# Shaping a minibinder against a Parcubacteria carbonic anhydrase

The surface covered by this binder lay on a carbonic anhydrase from the Parcubacteria group. It ran from a hydrophobic patch, along a helix bearing charged side chains, to exposed backbone at the helix end and a neighbouring acidic loop.

Target sequence: MKKHTCKNFIIHCIDFRFQKAHEELISKLGINYGDFDRVAVAGGAGNFEQLRTHAEISNRLHDTDTVILTIHEDCGAGAKKEDFTKAKEIANEFFSQVKLVHINLDGSIEEL

Starting binder, 63 residues: NYPEDDASDLTPEQRAAMERIIAEGDLTENQRRNLKGFLAKGYMRYFYRYAARVLEWNAEEAA

The predicted pose of the binder on its target:
């Protein structure tokens, strides 16, 4: 058994407009402090290279088994809802439980 | 629209083989739970790719 573990891996965009929505998402999902890895990258889950890199690390080192993939509306890095198809394929290499979450400009959270 | 890539109806034989890996594999609790998740969804390709990877990791760690 590995020395330290957590359940969730969360990836979201760096976009400052969505900081509150990301915290509301974590609360809504019932995820506690100490039970998730978190990565903020341009494009969030639409940044496939960073998603793959950190999903592998999180799964291998912390034994995470659930990933929360987020993409927000009006993403300057070009991430769009259509990117969830490929993002899910990448995530499924490491996680059987994949949550797809789109965050709108008004802050509303849409779990797909 | 997010189509399932690998989901399928598993035959009893396919399910039994995957269940044996879960039961008999040298796996952590979380790895076992993750494999059960792939099995429950019928994600056979993802199941076997993940199983091979984590069993290799665990064998290397034991050596």

Initially, the binder's second helix lay against target Asp63, Asp65 and the stretch from Asn92 to Ser96, while its third helix met target Arg60, Asn92, Glu93 and Phe94. All structures and outcomes were computed rather than measured, with each effect inferred by comparing predicted complexes. Each variant was built on the best design so far, called the working design, and judged against it.

## Variant 1

Binding under Asp5Glu, Ala17Glu, Phe38Lys and Met44Arg was predicted to be severely impaired, and the binder could not be placed reliably. Of the original residues, only Phe38 had made substantial contact, against target Asn92, Phe95 and Ser96. Losing its ring was the likeliest cause, though this was not tested separately.

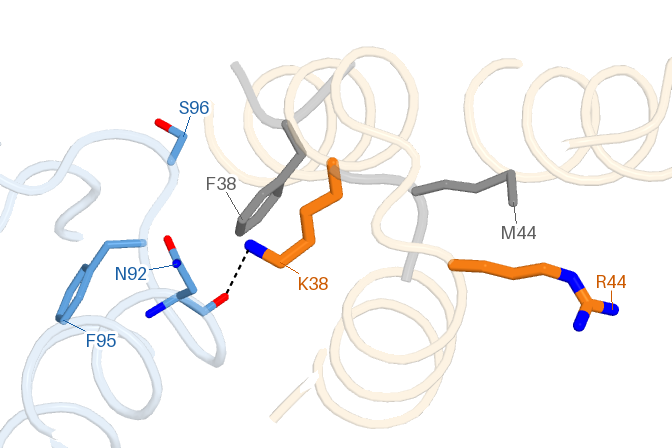
Phe38Lys and Met44Arg with target Asn92, Phe95 and Ser96, showing old side chains in gray, new ones in orange and target residues in blue. The close-ups each come from a single predicted structure, whose polar contacts are dashed; only those that persist from model to model count as bonds in the text.

## Variant 2

For Glu4Trp, predicted affinity was flat. The glutamate had no steady partner, whereas tryptophan lay against target Phe84, Thr85, Lys88 and Leu100. The contacts did not explain why this extra packing brought no gain, and the substitution was dropped.

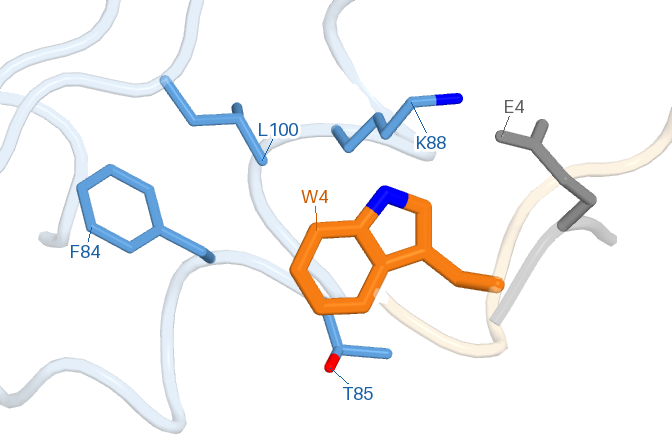
Glu4Trp with target Phe84, Thr85, Lys88 and Leu100.

## Variant 3

There was reason to expect that Trp57Arg made binding stronger. Both side chains rested against target Arg60, so the contacts offered no clear explanation, particularly as the substitution brought two positive charges together. Arg57 entered the working design.

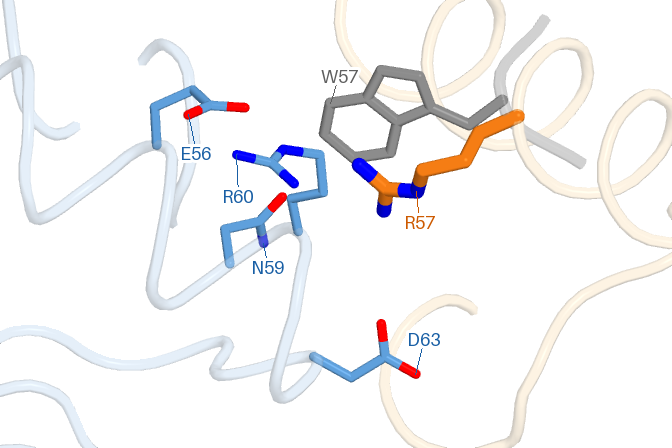
Trp57Arg with target Glu56, Asn59, Arg60 and Asp63.

## Variant 4

Under Lys41Glu, Tyr46Trp, Arg49His and Arg53Gln, modelled binding was impaired. Position 46 still met target Asn92, but position 41 lost its hydrogen bond to the backbone of target Ser96. His49 touched target Glu93 without the former salt bridge, and Gln53 gave up both the backbone of Glu93 and the ring of target Phe94. Losing these polar links probably contributed, and the variant was discarded.

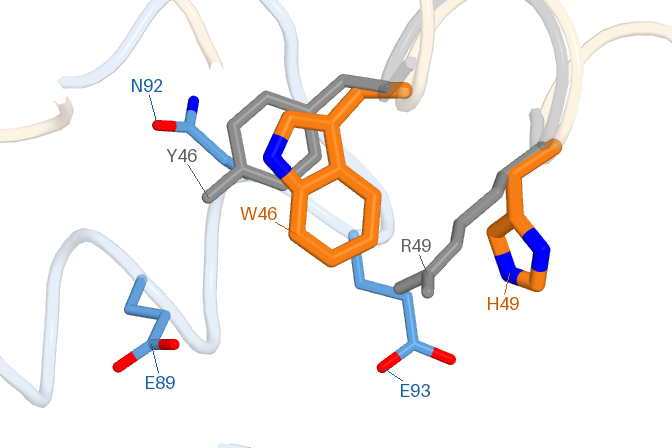
Tyr46Trp and Arg49His with target Glu89, Asn92 and Glu93.

## Variant 5

Tyr2Arg left computed affinity level and was not kept. Tyr2, in the binder's N-terminal loop, had started on target Phe84 and Leu100, but in the working design it only grazed target Glu93. Arginine found no lasting partner, so there was apparently little to lose or gain.

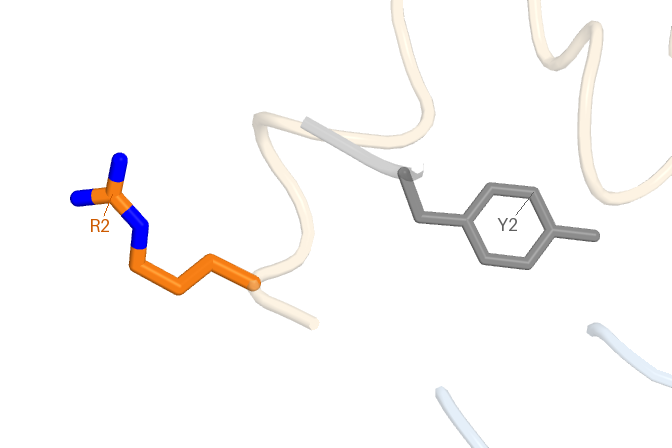
Tyr2Arg, with the old binder laid onto the new pose and no target residue close enough to draw.

## Variant 6

Asn34His, Phe38Tyr, Tyr46Arg and Arg49Lys were expected to make binding much weaker, and no dependable complex emerged. Asn34 had hydrogen-bonded to target Phe94 and Ser96, both aromatic rings had met target Asn92, and Arg49 had paired with target Glu93. A bulkier histidine may have fitted poorly against the target backbone, but the loss could not be assigned to one substitution.

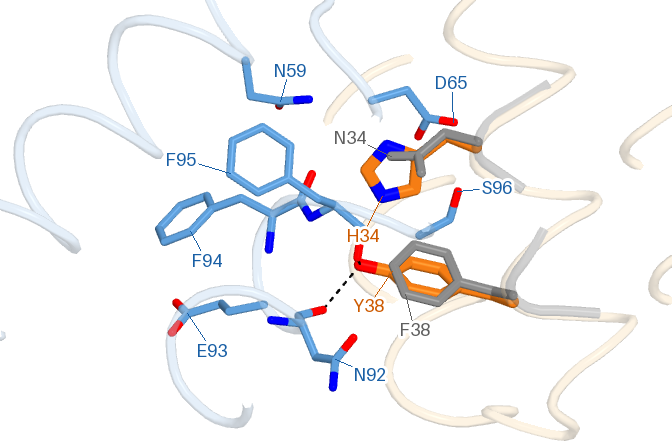
Asn34His and Phe38Tyr with target Asn59, Asp65 and Asn92 through Ser96.

## Variant 7

Binding under Tyr2Phe, Glu4Asp and Phe38Tyr was predicted to improve. Phe2 settled among target Lys81, Phe84, Thr85, Leu100 and Leu112, a largely nonpolar setting suited to a ring without a hydroxyl. Asp4 formed a salt bridge with target Lys88 that glutamate had not made. Tyr38 stayed against target Phe95 and Ser96 while adding hydrogen bonds to the backbone of target Asn92 and Phe95.

Any of these could have helped, and all were carried forward. Phe38Tyr had also been part of variant 6, showing that a group's outcome need not apply to each member.

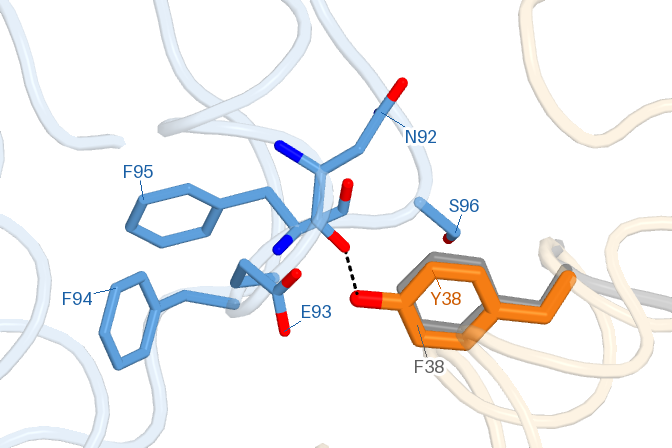
Phe38Tyr with target Asn92, Glu93, Phe94, Phe95 and Ser96.

## Variant 8

With Asp5Pro, Asn30Arg and Arg53Met, predicted affinity held steady. Pro5 removed a negative charge near target Glu89, and Arg30 reached beyond target Asp63 to Cys6, Lys7 and Asp65. Met53 stayed on target Phe94 but lost the hydrogen bond to the backbone of target Glu93. Gains and losses may have cancelled, and the working design was unchanged.

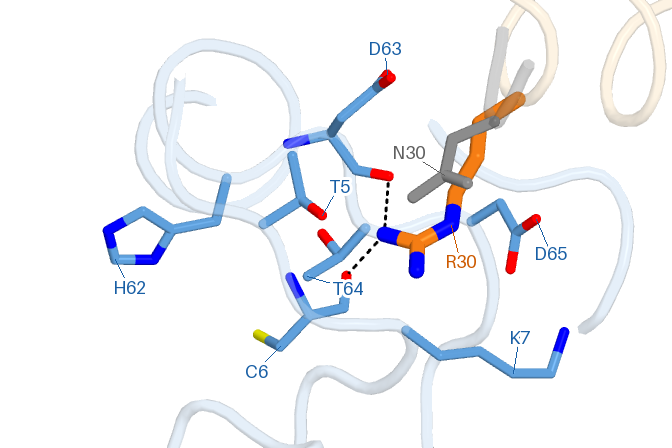
Asn30Arg with target Thr5 through Lys7 and His62 through Asp65.

## Variant 9

There was reason to expect that Asp4Ser, Tyr46Ala and Arg49Gln weakened binding. Positions 4 and 49 lost their salt bridges to target Lys88 and Glu93, respectively, and alanine was too small to replace the ring lying across target Asn92 and Glu93. Binder Arg53 took up a salt bridge with Glu93, apparently without making up the difference. The variant was set aside.

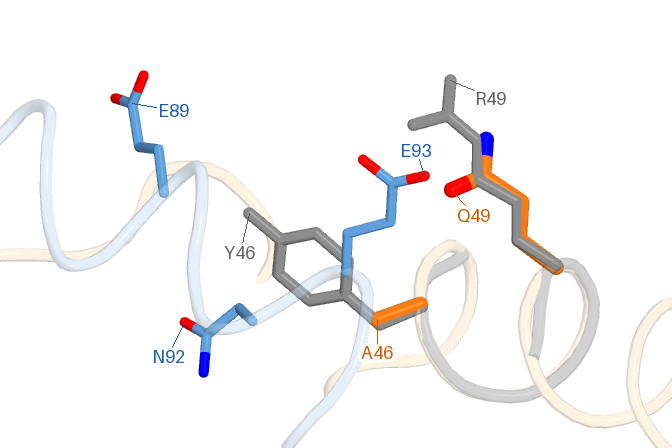
Tyr46Ala and Arg49Gln with target Glu89, Asn92 and Glu93.

## Variant 10

Under Asp4Gly, Tyr50Glu and Arg57Phe, modelled binding was greatly impaired, leaving the binder's position uncertain. The substitutions removed the acidic partner of target Lys88 and the previously favorable arginine beside target Arg60. They also put a carboxylate where Tyr50 had brushed target Asn59, Glu93 and Phe94, so repulsion from Glu93 may have added to the cost.

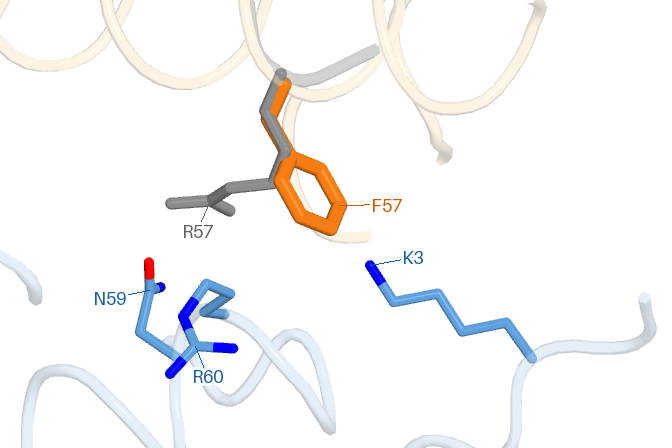
Arg57Phe laid onto the earlier design's pose, with target Lys3, Asn59 and Arg60.

## Variant 11

For Phe2Met, Asn30Arg, Asn34Thr and Arg45Ala, computed affinity went up. Arg30 again spanned target Cys6, Lys7, Asp63 and Asp65, hydrogen-bonding to the backbone of Cys6 and Asp63, and binder Tyr50 settled onto target Phe94. However, Met2 left the hydrophobic patch, and Thr34 kept only a main-chain hydrogen bond to target Ser96. Ala45 lost just a glancing contact with target Glu93, whose salt bridge to binder Arg49 also disappeared.

A long cationic side chain plausibly suited the acidic loop, although it had brought no net gain in variant 8. The whole set entered the working design.

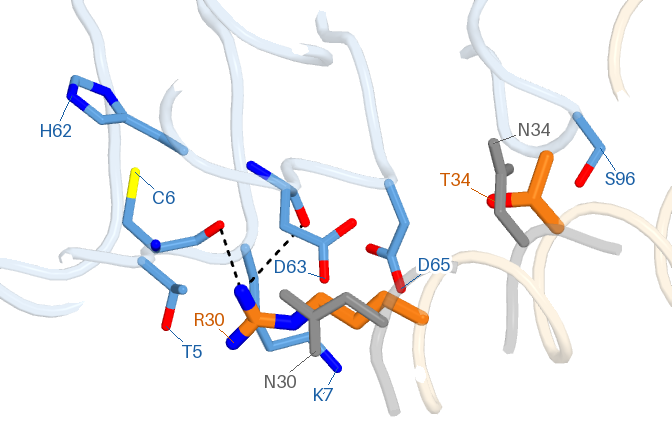
Asn30Arg and Asn34Thr with target residues including Cys6, Lys7, Asp63, Asp65 and Ser96.

## Variant 12

Gln31Glu, Thr34Ser and Arg57Met were expected to make binding far weaker, and no trustworthy arrangement was found. Gln31 had skirted target Asp63, where glutamate might be repelled. Serine could in principle have kept the main-chain bond to target Ser96, while methionine removed the arginine beside target Arg60. Their separate effects remained unresolved.

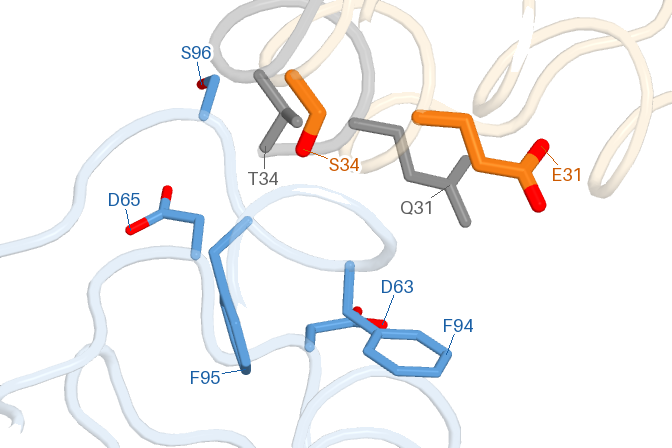
Thr34Ser and Gln31Glu with target Asp63, Asp65 and Phe94 through Ser96.

## Variant 13

Binding under Pro3Ser, Thr28Val, Arg49Leu and Tyr50Ile was predicted to suffer badly, with no reliable placement on the target. Pro3 and Arg49 had made little or no contact. The likelier causes were Val28, which lacked the hydroxyl for a hydrogen bond to target Asp63, and Ile50, which offered no aromatic ring to target Phe94.

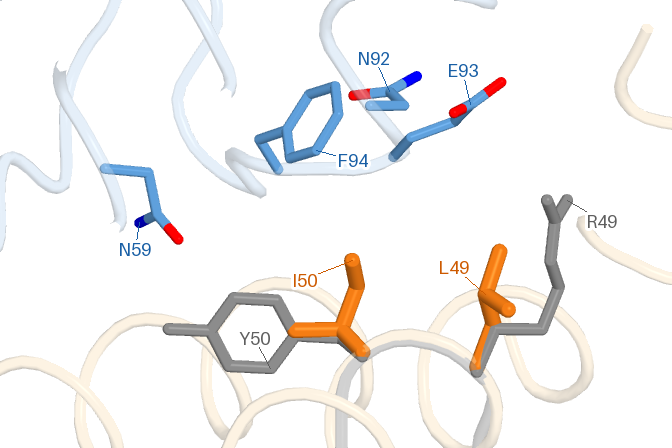
Tyr50Ile and Arg49Leu laid onto the earlier design's pose, with target Asn59, Asn92, Glu93 and Phe94.

## Variant 14

With Met2Phe, Asp5Pro, Asp6Gly and Tyr43Leu, predicted affinity rose. Phe2 returned to the patch around target Phe84, Leu100 and Leu112, and its main chain hydrogen-bonded to target Lys88. Pro5 gained contact with target Glu89, whose backbone also accepted a hydrogen bond from binder Tyr46. Neither Gly6 nor Leu43 had a steady partner.

Refilling the patch and removing acidic residues from the loop may both have helped. All four substitutions were carried forward.

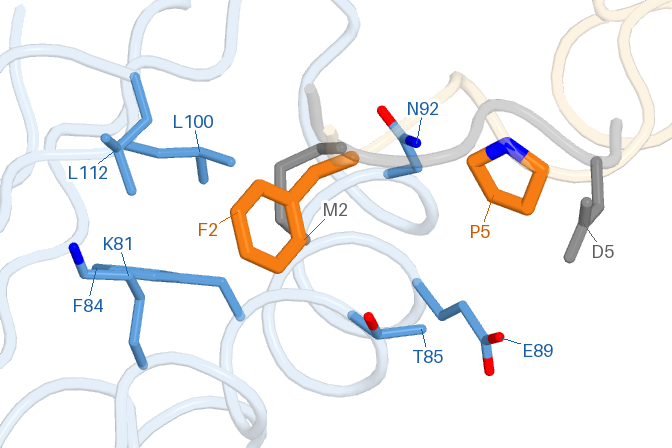
Met2Phe and Asp5Pro with target residues including Phe84, Thr85, Glu89, Leu100 and Leu112.

## Variant 15

There was reason to expect that Pro3Leu, Arg30Ala, Arg33Gln and Tyr46Leu made binding much weaker. The binder adopted a different pose, with Leu3 remaining peripheral. Ala30 lost the arginine's network across two target loops, Gln33 lost the salt bridge to target Asp65, and Leu46 met target Phe94 instead of Glu89, Asn92 and Glu93. Removing both positive charges may have released the acidic loop.

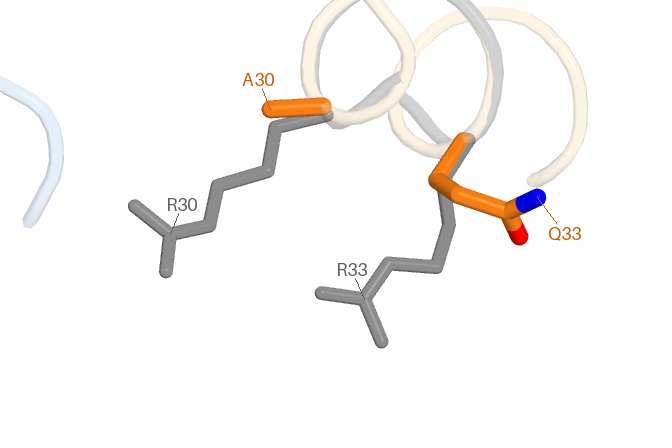
Arg30Ala and Arg33Gln, with the old binder laid onto the new pose and no target residue near enough to draw.

## Variant 16

Under Glu56Ala, modelled binding was preserved. Neither side chain at this position in the binder's third helix held a steady contact with the target, consistent with the neutral result. The working design kept its glutamate.

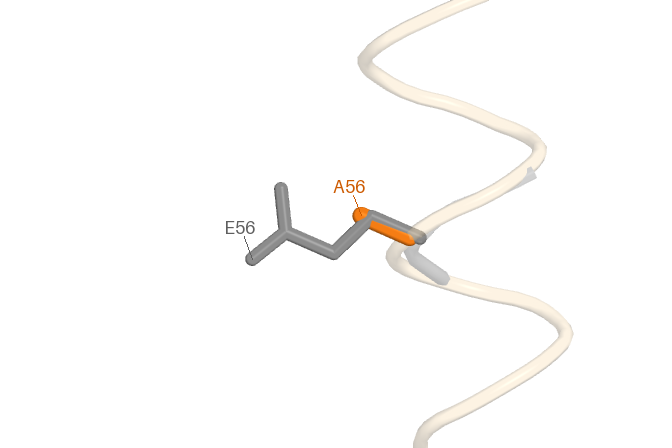
Glu56Ala, with no target residue close enough to draw.

## Variant 17

For Phe2Leu, Met44Arg, Arg53Met and Glu56Ala, computed affinity was flat. Leu2 covered less of the patch but retained target Phe84, Leu100 and the bond to Lys88. Met53 again kept target Phe94 while losing the backbone of Glu93, and positions 44 and 56 stayed off the interface. A salt bridge from binder Arg49 to target Glu93 and a hydrogen bond from binder Arg57 to target Asn59 may have compensated. The set was not adopted.

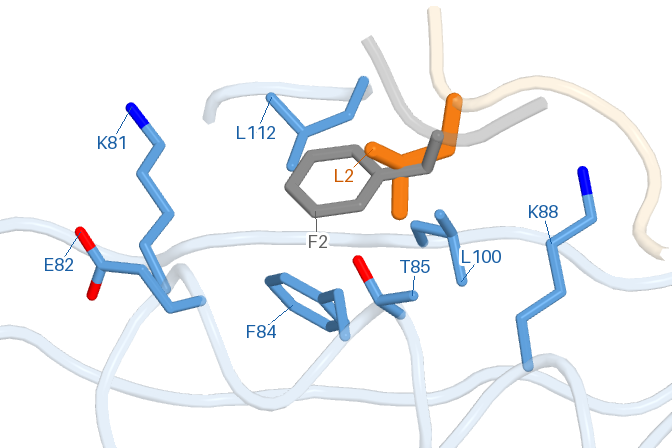
Phe2Leu with target residues including Phe84, Lys88, Leu100 and Leu112.

## Variant 18

Asp9Ile was expected to make binding neither stronger nor weaker. This binder loop position had no lasting target contact before or after, which probably explained its tolerance of such different chemistry. Asp9 was retained.

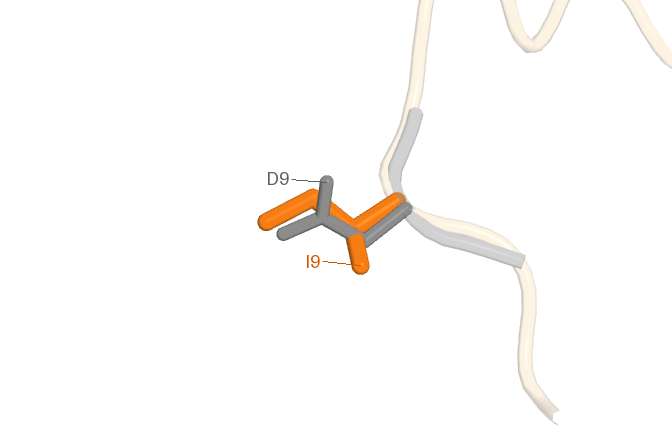
Asp9Ile, with no target residue near enough to show.

## Variant 19

Binding under Pro3Lys, Tyr38Leu, Lys41Ala and Arg57Lys was predicted to be severely impaired, and the complex could not be modelled with confidence. Pro3 had only grazed target Lys88, and Lys57 preserved the charge, though not the shape, of the arginine beside target Arg60. Leu38 and Ala41, however, could not supply the side-chain hydrogen bonds to the backbone of target Asn92, Phe95 and Ser96, a plausible source of the loss.

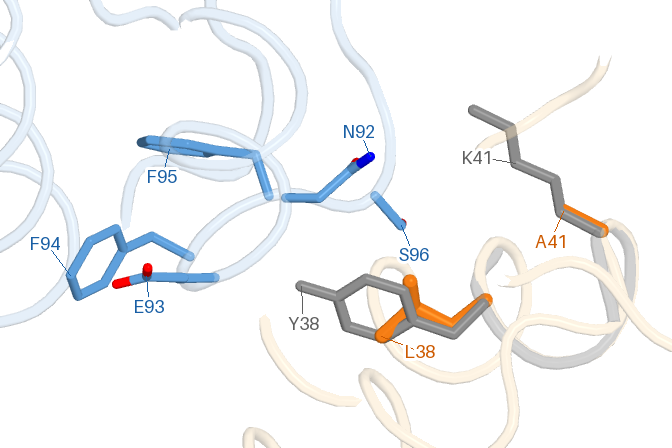
Tyr38Leu and Lys41Ala laid onto the earlier design's pose, with target Asn92 through Ser96.

## The final design and what the target favored

The best design was variant 14, which also inherited substitutions from variants 3, 7 and 11. Its interface was modelled with confidence, and its predicted binding was far better than that of the starting binder.

Final sequence: NFPDPGASDLTPEQRAAMERIIAEGDLTERQRRTLKGYLAKGLMAYFYRYAARVLERNAEEAA

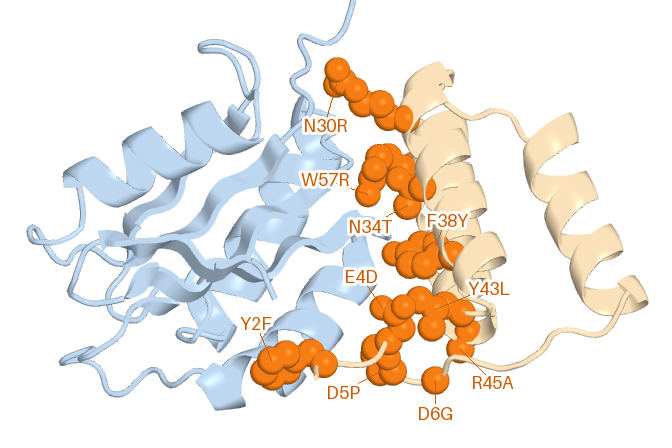
The final complex, with the target in pale blue, the binder in pale orange and side chains that differ from the start as orange spheres.

At the target's acidic loop, the predictions favored long cationic side chains and hydrogen-bond donors: binder Arg30, Arg33 and Thr28 around target Asp63 and Asp65. Along the target helix and its exposed end, they favored residues able to bond to backbone, notably binder Tyr38, Lys41 and Tyr46. Position 34 accommodated asparagine or threonine beside target Ser96. Binder Tyr50 and Arg53 covered target Phe94, with methionine tolerated at 53 alongside other substitutions.

In the binder's N-terminal loop, the predictions favored Phe2 on the patch around target Phe84 and Leu100, although leucine was tolerated, and Asp4 opposite target Lys88. Binder Arg57, beside target Arg60, was the only gain isolated by a single substitution, so the other preferences remained inferences from groups.

The changes to avoid, by these predictions, were removing donors to the target backbone, replacing the rings at binder positions 38, 46 and 50 with nonaromatic side chains, stripping positive charge from positions 30 and 33, and placing acidic residues near target Asp63 or Glu93.